Researcher: A lysine on one strand of the target sits amid loops from both chains of this antibody Fv. The target is a secretion system C-terminal sorting domain-containing protein from an unclassified Runella, possibly just one domain of it.

Target sequence: MTDNGLFATVLPNPVTNMLRLKIQDSKGQVVQTVLTDASGRQVMGRKFVPETNTHQEEFGVSELPTGMYFLKVTTADQQATLKVVKVQ

Starting Fv: VH: EVQLQQSGAELVRPGALVKLSCKASGFTSTNYPLHWVKQRPEQGLEWIGWIILNRRQTIYDPRFRGKASITADTSSNTAYLQLSSLTSEDAAVYYCATFGEFDLHESDYWGQGTTLTVSA VL: DIQMTQSPSSLFASLGGKVTITCKASQDTFNDLAWFQHKPGKGPRLLIHYASNLLPGIPSRFSGSGSGRDYSFSISNLEPEDIATYYCLQFFLEDTFGGGTKLEIK

Predicted structure:
């Protein structure tokens, strides 16, 4: 999988307060998301079931330290890891 | 403080229907899965399914589809487990729980369990 | 859809000894695996999450390891309070408990 595919994208990147995840082709599937910091520690996560094939989730990240993070987005059929840069 | 408060013990007849409740309080978000778990003596733990309270989205173990129905009342942060067409195989302790799967600072939280007895 | 095979189903061990319990998943769980202790008359308790991360307050004689499909849980320096049934739980996408391992200490 590529992190620039149609399955999953994030905006804005870099991010300050609110990270928007767009997910494609996942209607009715469990989507699992995990955000890890640069050391591999999990800092937040979410499970949900999109009701449409184009779905958006919002993650509040204002309290996270500045740095590099990785958002892993997984369904039964697909996965992506997205690099996220948190700035002031 | 985080608490999961379950409804009291139930004694029901075969073929009946029962609805168990689990009130969540003290959680900072309702975006976490709230799980239902069945425990029978000498049988172990079985995962029934989860619900995300603020979305009322549910997922079930295939073995419980048609048997279990998980619903929620978001105004009271209460989840429900409905069991239909009860048989002796449904007699168990039922737990609601969170498993701490969102970050390392969260522990698991378990309700006290609800004992369901099915007798003629 | 992930099946979990937990082995053995029961164990007998001596005080001060060491035991190892395994769980094998039907597919990769990406370290979304937890270990629970369940004592008679009490609710379950999480010991280890994400395969190897010991929860605060859990003694260091408990440990977990593994990745992919194969996971292990060990208790060293066994104490009488360790008499319990132990379960793995995979929580990748859906959730599945292993069949459990009843530990008895002689």
């Amino acid at each position: 999988m590529t992190d620039n595919g149609l399955f999953a994208t994030v905006l804005p990147n870099p991010v300050t307060n609110m990270l928007r995840l767009k997910i494609q082709d996942s209607k009715g599937q469990v989507v699992q998301t995990v955000l890890t910091d640069a050391s591999g520690r999990q800092v937040m996560g979410r499970k949900f079931v999109p009701e449409t094939n184009t779905h958006q989730e919002e993650f509040g990240v204002s309290e996270l330290p500045t740095g590099m993070y990785f958002l892993k987005v997984t369904t039964a059929d697909q996965q992506a890891t997205l690099k996220v840069v948190k700035v002031q | 403080e985080v608490q999961l408060q379950q409804s009291g013990a139930e004694l029901v007849r075969p073929g009946a229907l029962v609805k168990l409740s689990c009130k969540a309080s003290g959680f900072t978000s309702t975006n976490y899965p709230l799980h239902w778990v069945k425990q029978r003596p000498e049988q172990g733990l079985e995962w029934i399914g989860w619900i995300i309270l603020n979305r009322r989205q549910t997922i079930y173990d295939p073995r419980f589809r048609g048997k279990a129905s998980i619903t929620a009342d978001t105004s009271s942060n209460t989840a429900y487990l409905q069991l239909s067409s009860l048989t002796s195989e449904d007699a168990a302790v039922y737990y609601c729980a969170t498993f701490g799967e969102f970050d390392l600072h969260e522990s698991d939280y378990w309700g006290q369990g609800t004992t369901l007895t099915v007798s003629a | 859809d992930i099946q979990m095979t937990q082995s053995p189903s029961s164990l007998f061990a001596s005080l001060g000894g060491k035991v190892t319990i395994t769980c094998k998943a039907s597919q990769d769980t990406f370290n979304d695996l937890a270990w629970f202790q369940h004592k008679p008359g009490k609710g379950p308790r999480l010991l280890i999450h994400y395969a190897s991360n010991l929860l605060p307050g859990i003694p260091s004689r408990f440990s977990g390891s593994g990745s992919g499909r194969d996971y292990s849980f060990s208790i060293s320096n066994l104490e009488p309070e360790d008499i319990a049934t132990y379960y793995c739980l995979q929580f990748f996408l859906e959730d599945t408990f292993g069949g459990g391992t009843k530990l008895e200490i002689k």

Modeller: That is the target's Lys47, with every chain numbered sequentially rather than by an antibody scheme. All structures and binding outcomes here are computed, not measured.

Researcher: The first trial is light L93A. Leu93, in CDR-L3, packs against target Val30 and Thr75, and its backbone hydrogen-bonds to Gln32 and Lys47. Better or worse binding than the start?

Modeller: Worse, by prediction, and no reliable pose emerges. Alanine keeps the backbone groups, so the missing hydrophobic bulk is the likely cause.

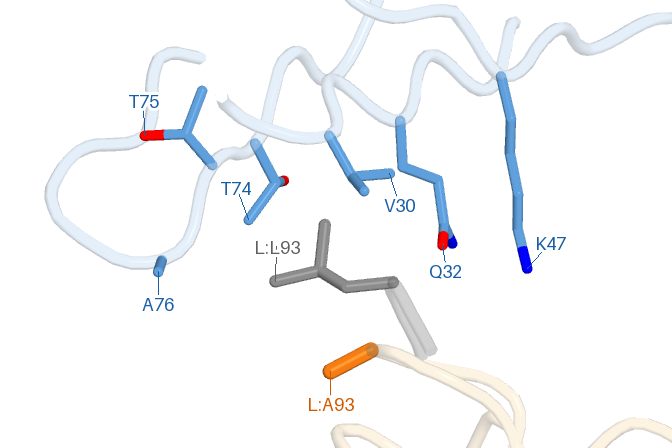
Light L93A overlaid on the earlier pose near target Val30, Lys47 and Thr75, with the old side chain gray, the new orange and target residues blue. Only one of the repeated predictions is pictured each time, with dashes for its possible hydrogen bonds; the description keeps to bonds found in a majority of the models.

Researcher: Heavy Gln57 rests on target Val49 and hydrogen-bonds to its backbone, while light Tyr50 packs against and hydrogen-bonds to target Gln42. Tighter or looser after heavy Q57V with light Y50E?

Modeller: Predicted looser, with the pose uncertain. Valine's side chain cannot hydrogen-bond and glutamate replaces a ring with a charge, so either could be responsible.

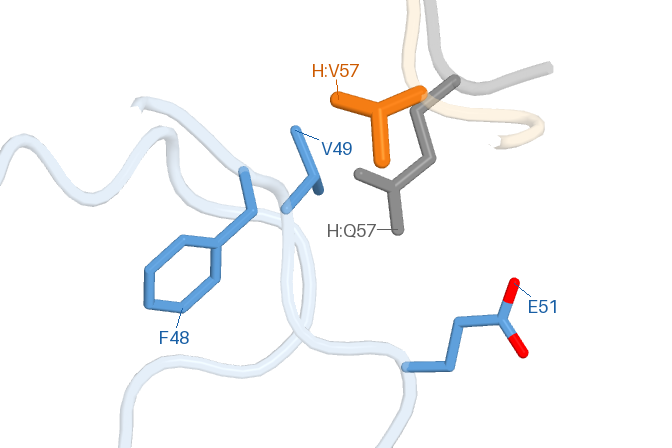
Heavy Q57V overlaid on the earlier pose near target Phe48, Val49 and Glu51.

Researcher: Heavy Phe102, in CDR-H3, lies against target Gly45 and Arg46. Would binding suffer with F102L?

Modeller: No, it is predicted to hold steady. Leucine keeps those contacts, reaches Lys47 and makes a backbone-to-backbone hydrogen bond with Gly45, while heavy Asn31 gains packing on Arg46. These additions may offset the lost ring. The start remains the current lead.

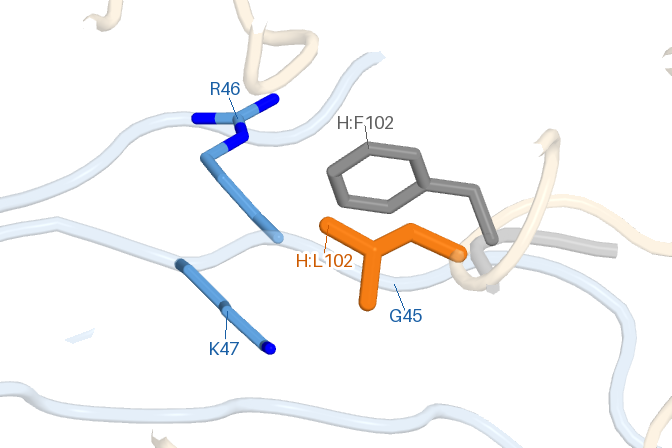
Heavy F102L beside target Gly45, Arg46 and Lys47.

Researcher: Heavy Asp103 only grazes target Gln42. Does D103T bind more tightly or more loosely?

Modeller: Neither; it is expected to bind about as well. Threonine finds no lasting contact, though heavy Arg55 now packs against target Phe48. The aspartate apparently contributes little here, and the swap is not kept.

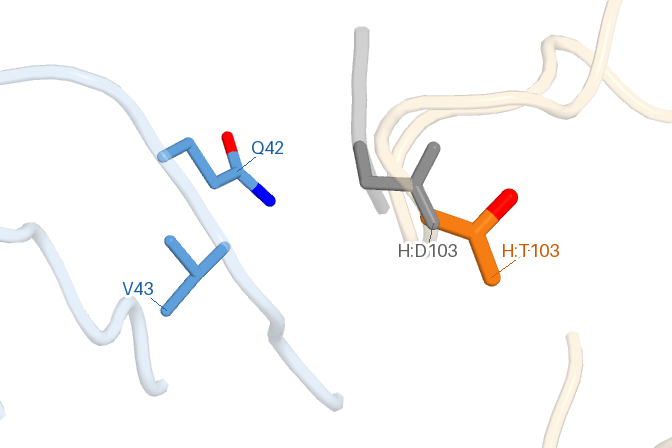
Heavy D103T near target Gln42 and Val43.

Researcher: Heavy Ile52, in CDR-H2, brushes target Lys47 and Phe48. Would I52E bind better or worse?

Modeller: Worse than the current lead in the prediction, with no dependable pose. A nearby lysine does not guarantee a salt bridge, and partly burying a carboxylate may cost more than it returns.

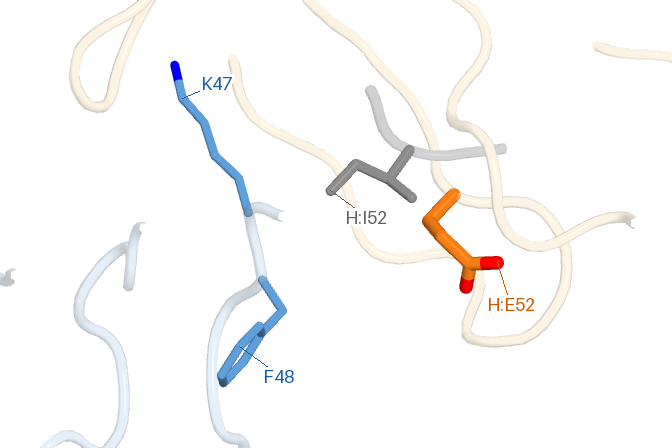
Heavy I52E near target Lys47 and Phe48.

Researcher: Heavy Glu101 lightly touches target Lys47, as heavy Asp103 does Gln42. Tighter or looser after E101L with D103K?

Modeller: Looser, as modelled, and the pose is unresolved. Together they make CDR-H3 more positive near target Arg46 and Lys47, which could be repulsive, but their effects cannot be separated.

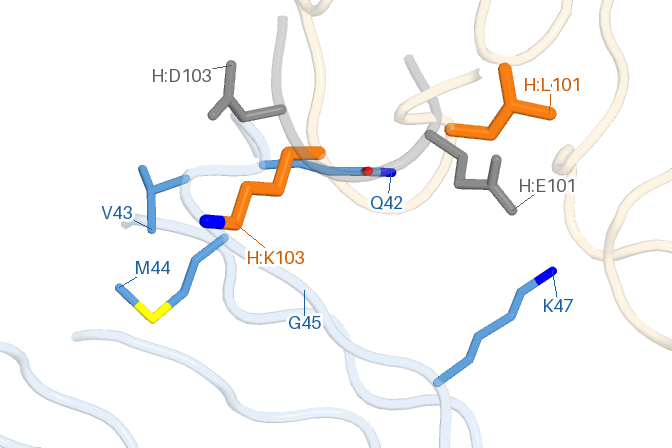
Heavy E101L and D103K overlaid on the earlier pose near target Gln42, Gly45 and Lys47.

Researcher: Light Phe92 packs against target Thr74, next to light Leu93 on Val30 and Thr75. Would binding suffer with F92I and L93I together?

Modeller: Yes, it is predicted to suffer, with no convincing pose. Both positions stay hydrophobic, so shape may be the problem: isoleucine branches close to the backbone and fills space differently.

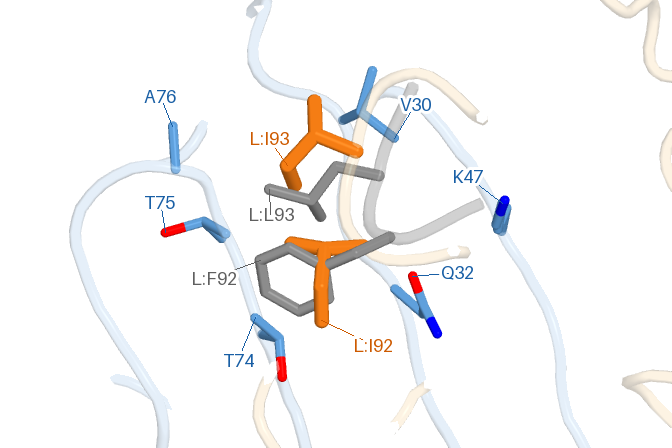
Light F92I and L93I near target Val30, Thr74 and Thr75.

Researcher: Heavy Asn31 skims target Arg46. Does heavy N31I, with light F92Y at the Thr74 contact, bind more tightly or more loosely?

Modeller: More loosely, the prediction says. One swap removes a polar amide and the other adds a hydroxyl, but without a trustworthy pose the contacts offer no explanation.

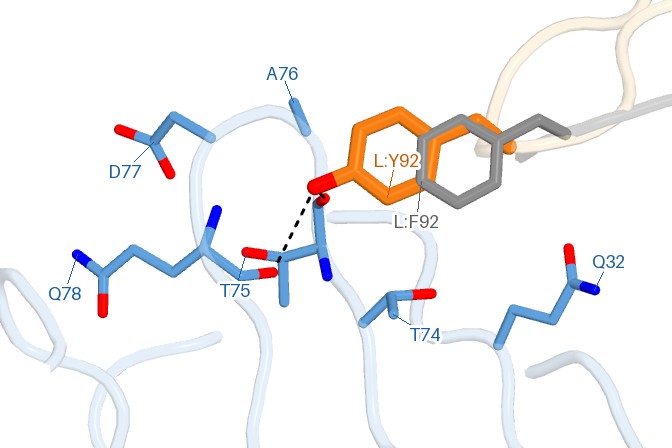
Light F92Y near target Gln32, Thr74 and Thr75.

Researcher: Heavy Leu104 hardly reaches target Gln42. Would heavy L104F, with light L93I at the Val30 and Thr75 contact, bind better or worse?

Modeller: Predicted worse, with the placement unclear. Both variants carrying light Ile93 fall behind, which casts suspicion on it, although it never appears alone.

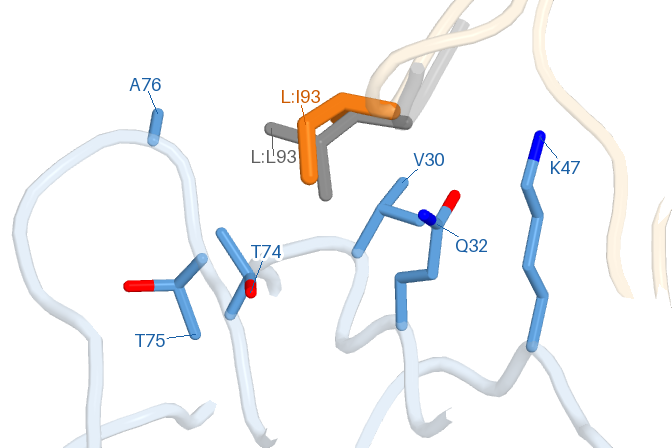
Light L93I near target Val30, Lys47 and Thr75.

Researcher: Heavy Asp103 grazes target Gln42, and light Tyr50 hydrogen-bonds to it. Tighter or looser after heavy D103E with light Y50F?

Modeller: Looser is the prediction, again without a settled pose. Phenylalanine lacks the hydroxyl, so losing that hydrogen bond is a plausible cause, though the longer glutamate may contribute.

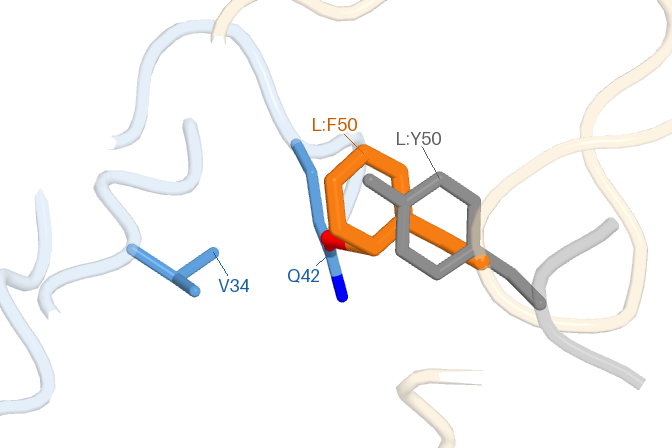
Light Y50F near target Val34 and Gln42.

Researcher: Heavy Phe102 covers target Gly45 and Arg46, and light Phe30 just meets target Lys72. Would binding suffer with heavy F102R and light F30Y?

Modeller: Yes, predicted binding suffers and the pose is in doubt. Arginine would bring positive charge beside target Arg46 and Lys47, a likely mismatch, but the tyrosine's share is unknown.

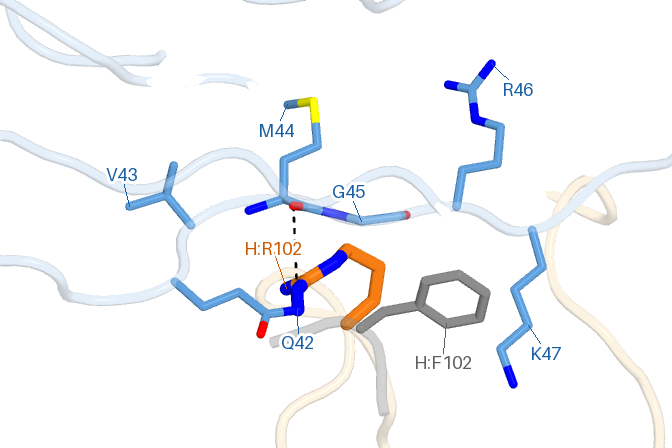
Heavy F102R near target Gly45, Arg46 and Lys47.

Researcher: In CDR-H2, heavy Trp50 packs against target Val30 and Lys47, and heavy Ile59 against Val30 and Val49. Does W50R with I59M bind more tightly or more loosely?

Modeller: More loosely, as computed, with no firm pose. Arginine trades a broad ring for a charge like the lysine's own, and flexible methionine may fit the valines less snugly. Either could hurt.

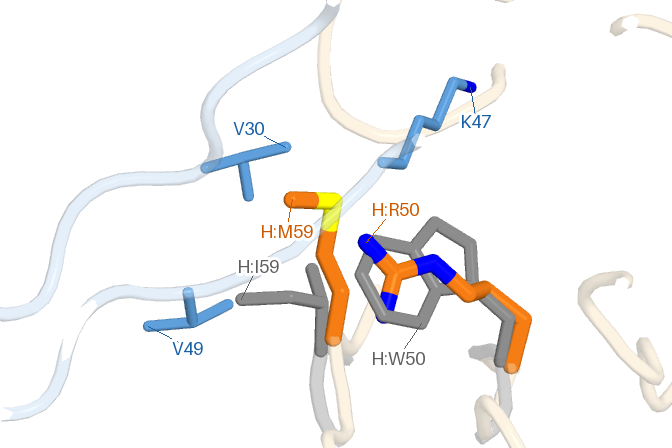
Heavy W50R and I59M overlaid on the earlier pose near target Val30, Lys47 and Val49.

Researcher: Heavy Pro33, in CDR-H1, makes only glancing contact with target Lys47. Would P33L bind better or worse?

Modeller: Better, by prediction, so it becomes the current lead. Leucine packs against Lys47, and heavy Asn31 settles against target Arg46. Lysine has a long hydrocarbon stem beneath its charge, which leucine probably covers better than the compact proline.

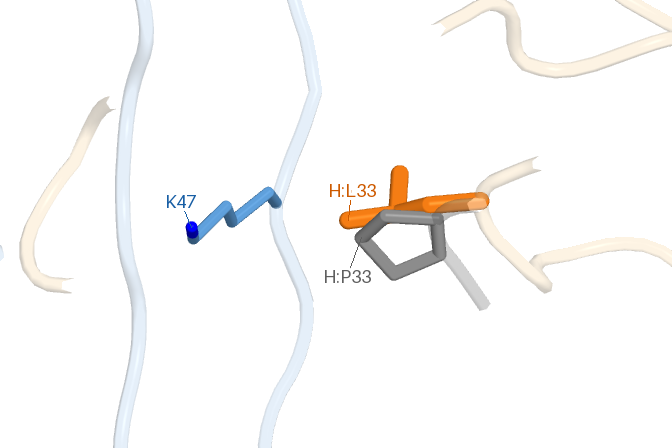
Heavy P33L beside target Lys47.

Researcher: In this lead, heavy Phe102 packs against target Gln32, Gly45, Arg46 and Lys47. Tighter or looser after F102L now?

Modeller: Predicted looser. Leucine keeps the other contacts but misses Gln32, and its earlier hydrogen bond to Gly45 is absent. With heavy Leu33 present, the ring seems to do more, so a once neutral swap now has a cost.

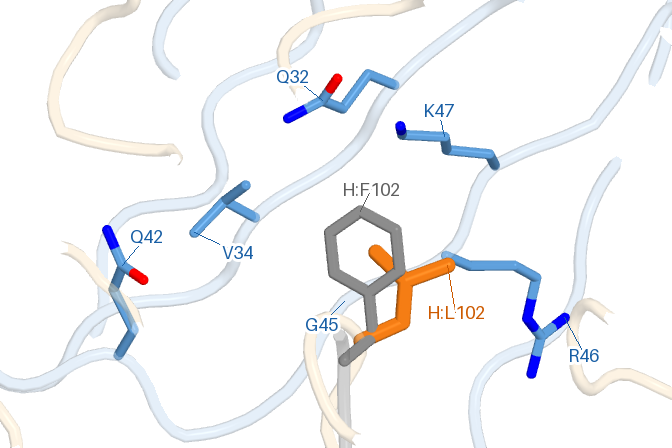
Heavy F102L near target Gln32, Gly45, Arg46 and Lys47.

Researcher: Light Phe92 still rests on target Thr74. Would binding suffer with F92M alone?

Modeller: Yes, it is expected to suffer, and no clear pose is found. This isolates the position, suggesting that a flexible chain cannot replace the flat ring. The earlier isoleucine and tyrosine variants are consistent with a preference for phenylalanine.

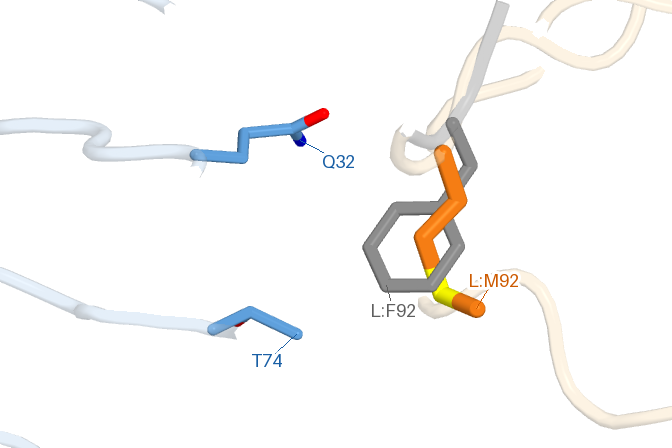
Light F92M near target Gln32 and Thr74.

Researcher: Heavy Leu104 is at the fringe of target Gln42, and light Phe30 at the fringe of Lys72. Does heavy L104Y with light F30D bind more tightly or more loosely?

Modeller: More tightly, as modelled, and both swaps enter the current lead. Light Asp30 forms a salt bridge with Lys72, while heavy Tyr104 has no persistent target contact. Heavy Asp103 gains a salt bridge with Arg46, light Tyr50 gains packing on Val34 and Thr36, and heavy Phe102 leaves Gly45 and Lys47. Charge pairing is a plausible reason, but the tyrosine could help indirectly by reshaping CDR-H3.

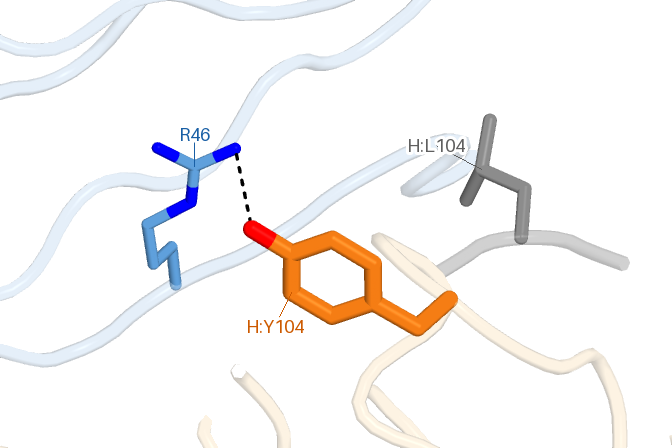
Heavy L104Y near target Arg46, with the old binder overlaid on the new pose.

Researcher: Light Tyr50 now packs against target Val34, Thr36 and Gln42, and light Phe91 hydrogen-bonds through its backbone to Lys47. Would Y50N with F91W bind better or worse?

Modeller: Better than the current lead in the prediction, so both are kept. Asn50 gives up the packing but hydrogen-bonds to Gln42, and Trp91 retains the backbone bond. Heavy Phe102 regains Gly45 and Lys47, while the salt bridges from heavy Asp103 to Arg46 and light Asp95 to Lys47 disappear. The pair may seat the loops better, but the contacts are mixed and neither swap can take sole credit.

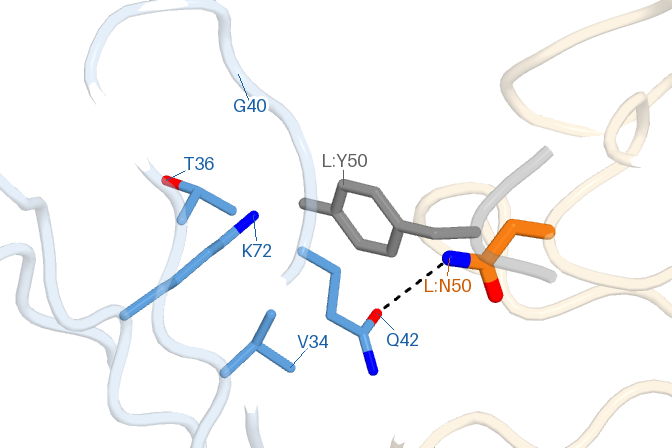
Light Y50N near target Val34, Thr36 and Gln42.

Researcher: Which design is best overall?

Modeller: That one, carrying heavy P33L and L104Y with light F30D, Y50N and F91W. It is predicted to bind far better than the start, with moderate confidence in the interface.

Final Fv: VH: EVQLQQSGAELVRPGALVKLSCKASGFTSTNYLLHWVKQRPEQGLEWIGWIILNRRQTIYDPRFRGKASITADTSSNTAYLQLSSLTSEDAAVYYCATFGEFDYHESDYWGQGTTLTVSA VL: DIQMTQSPSSLFASLGGKVTITCKASQDTDNDLAWFQHKPGKGPRLLIHNASNLLPGIPSRFSGSGSGRDYSFSISNLEPEDIATYYCLQWFLEDTFGGGTKLEIK

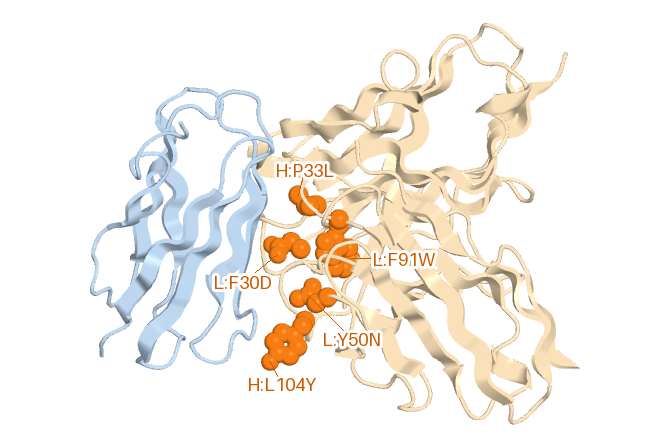
The final complex, with the target pale blue, the binder pale orange and side chains that differ from the start as orange spheres.

Researcher: What does this target want from a binder?

Modeller: The predictions favor surrounding target Lys47 with hydrophobic side chains at heavy Leu33, Trp50 and Phe102, plus backbone hydrogen bonds from light Trp91 and Leu93. Of the kept swaps, only heavy P33L shows its benefit alone. The uncharged patch of target Val30, Thr74 and Thr75 appears to need the particular shapes of light Phe92 and Leu93, while heavy Ile52 and Ile59 cover target Phe48 and Val49.

Around that core, the favored design uses polar partners: light Asp30 for target Lys72, light Asp32 for Gln32, light Asn50 for Gln42, heavy Arg55 for Glu57 and heavy Gln57 for the Val49 backbone. The predictions argue against shrinking light Leu93, replacing light Phe92, putting an acid at heavy 52 or losing the heavy Phe102 ring once Leu33 is present. Added positive charge near target Arg46 and Lys47 also looks unfavorable, though that evidence comes only from paired swaps.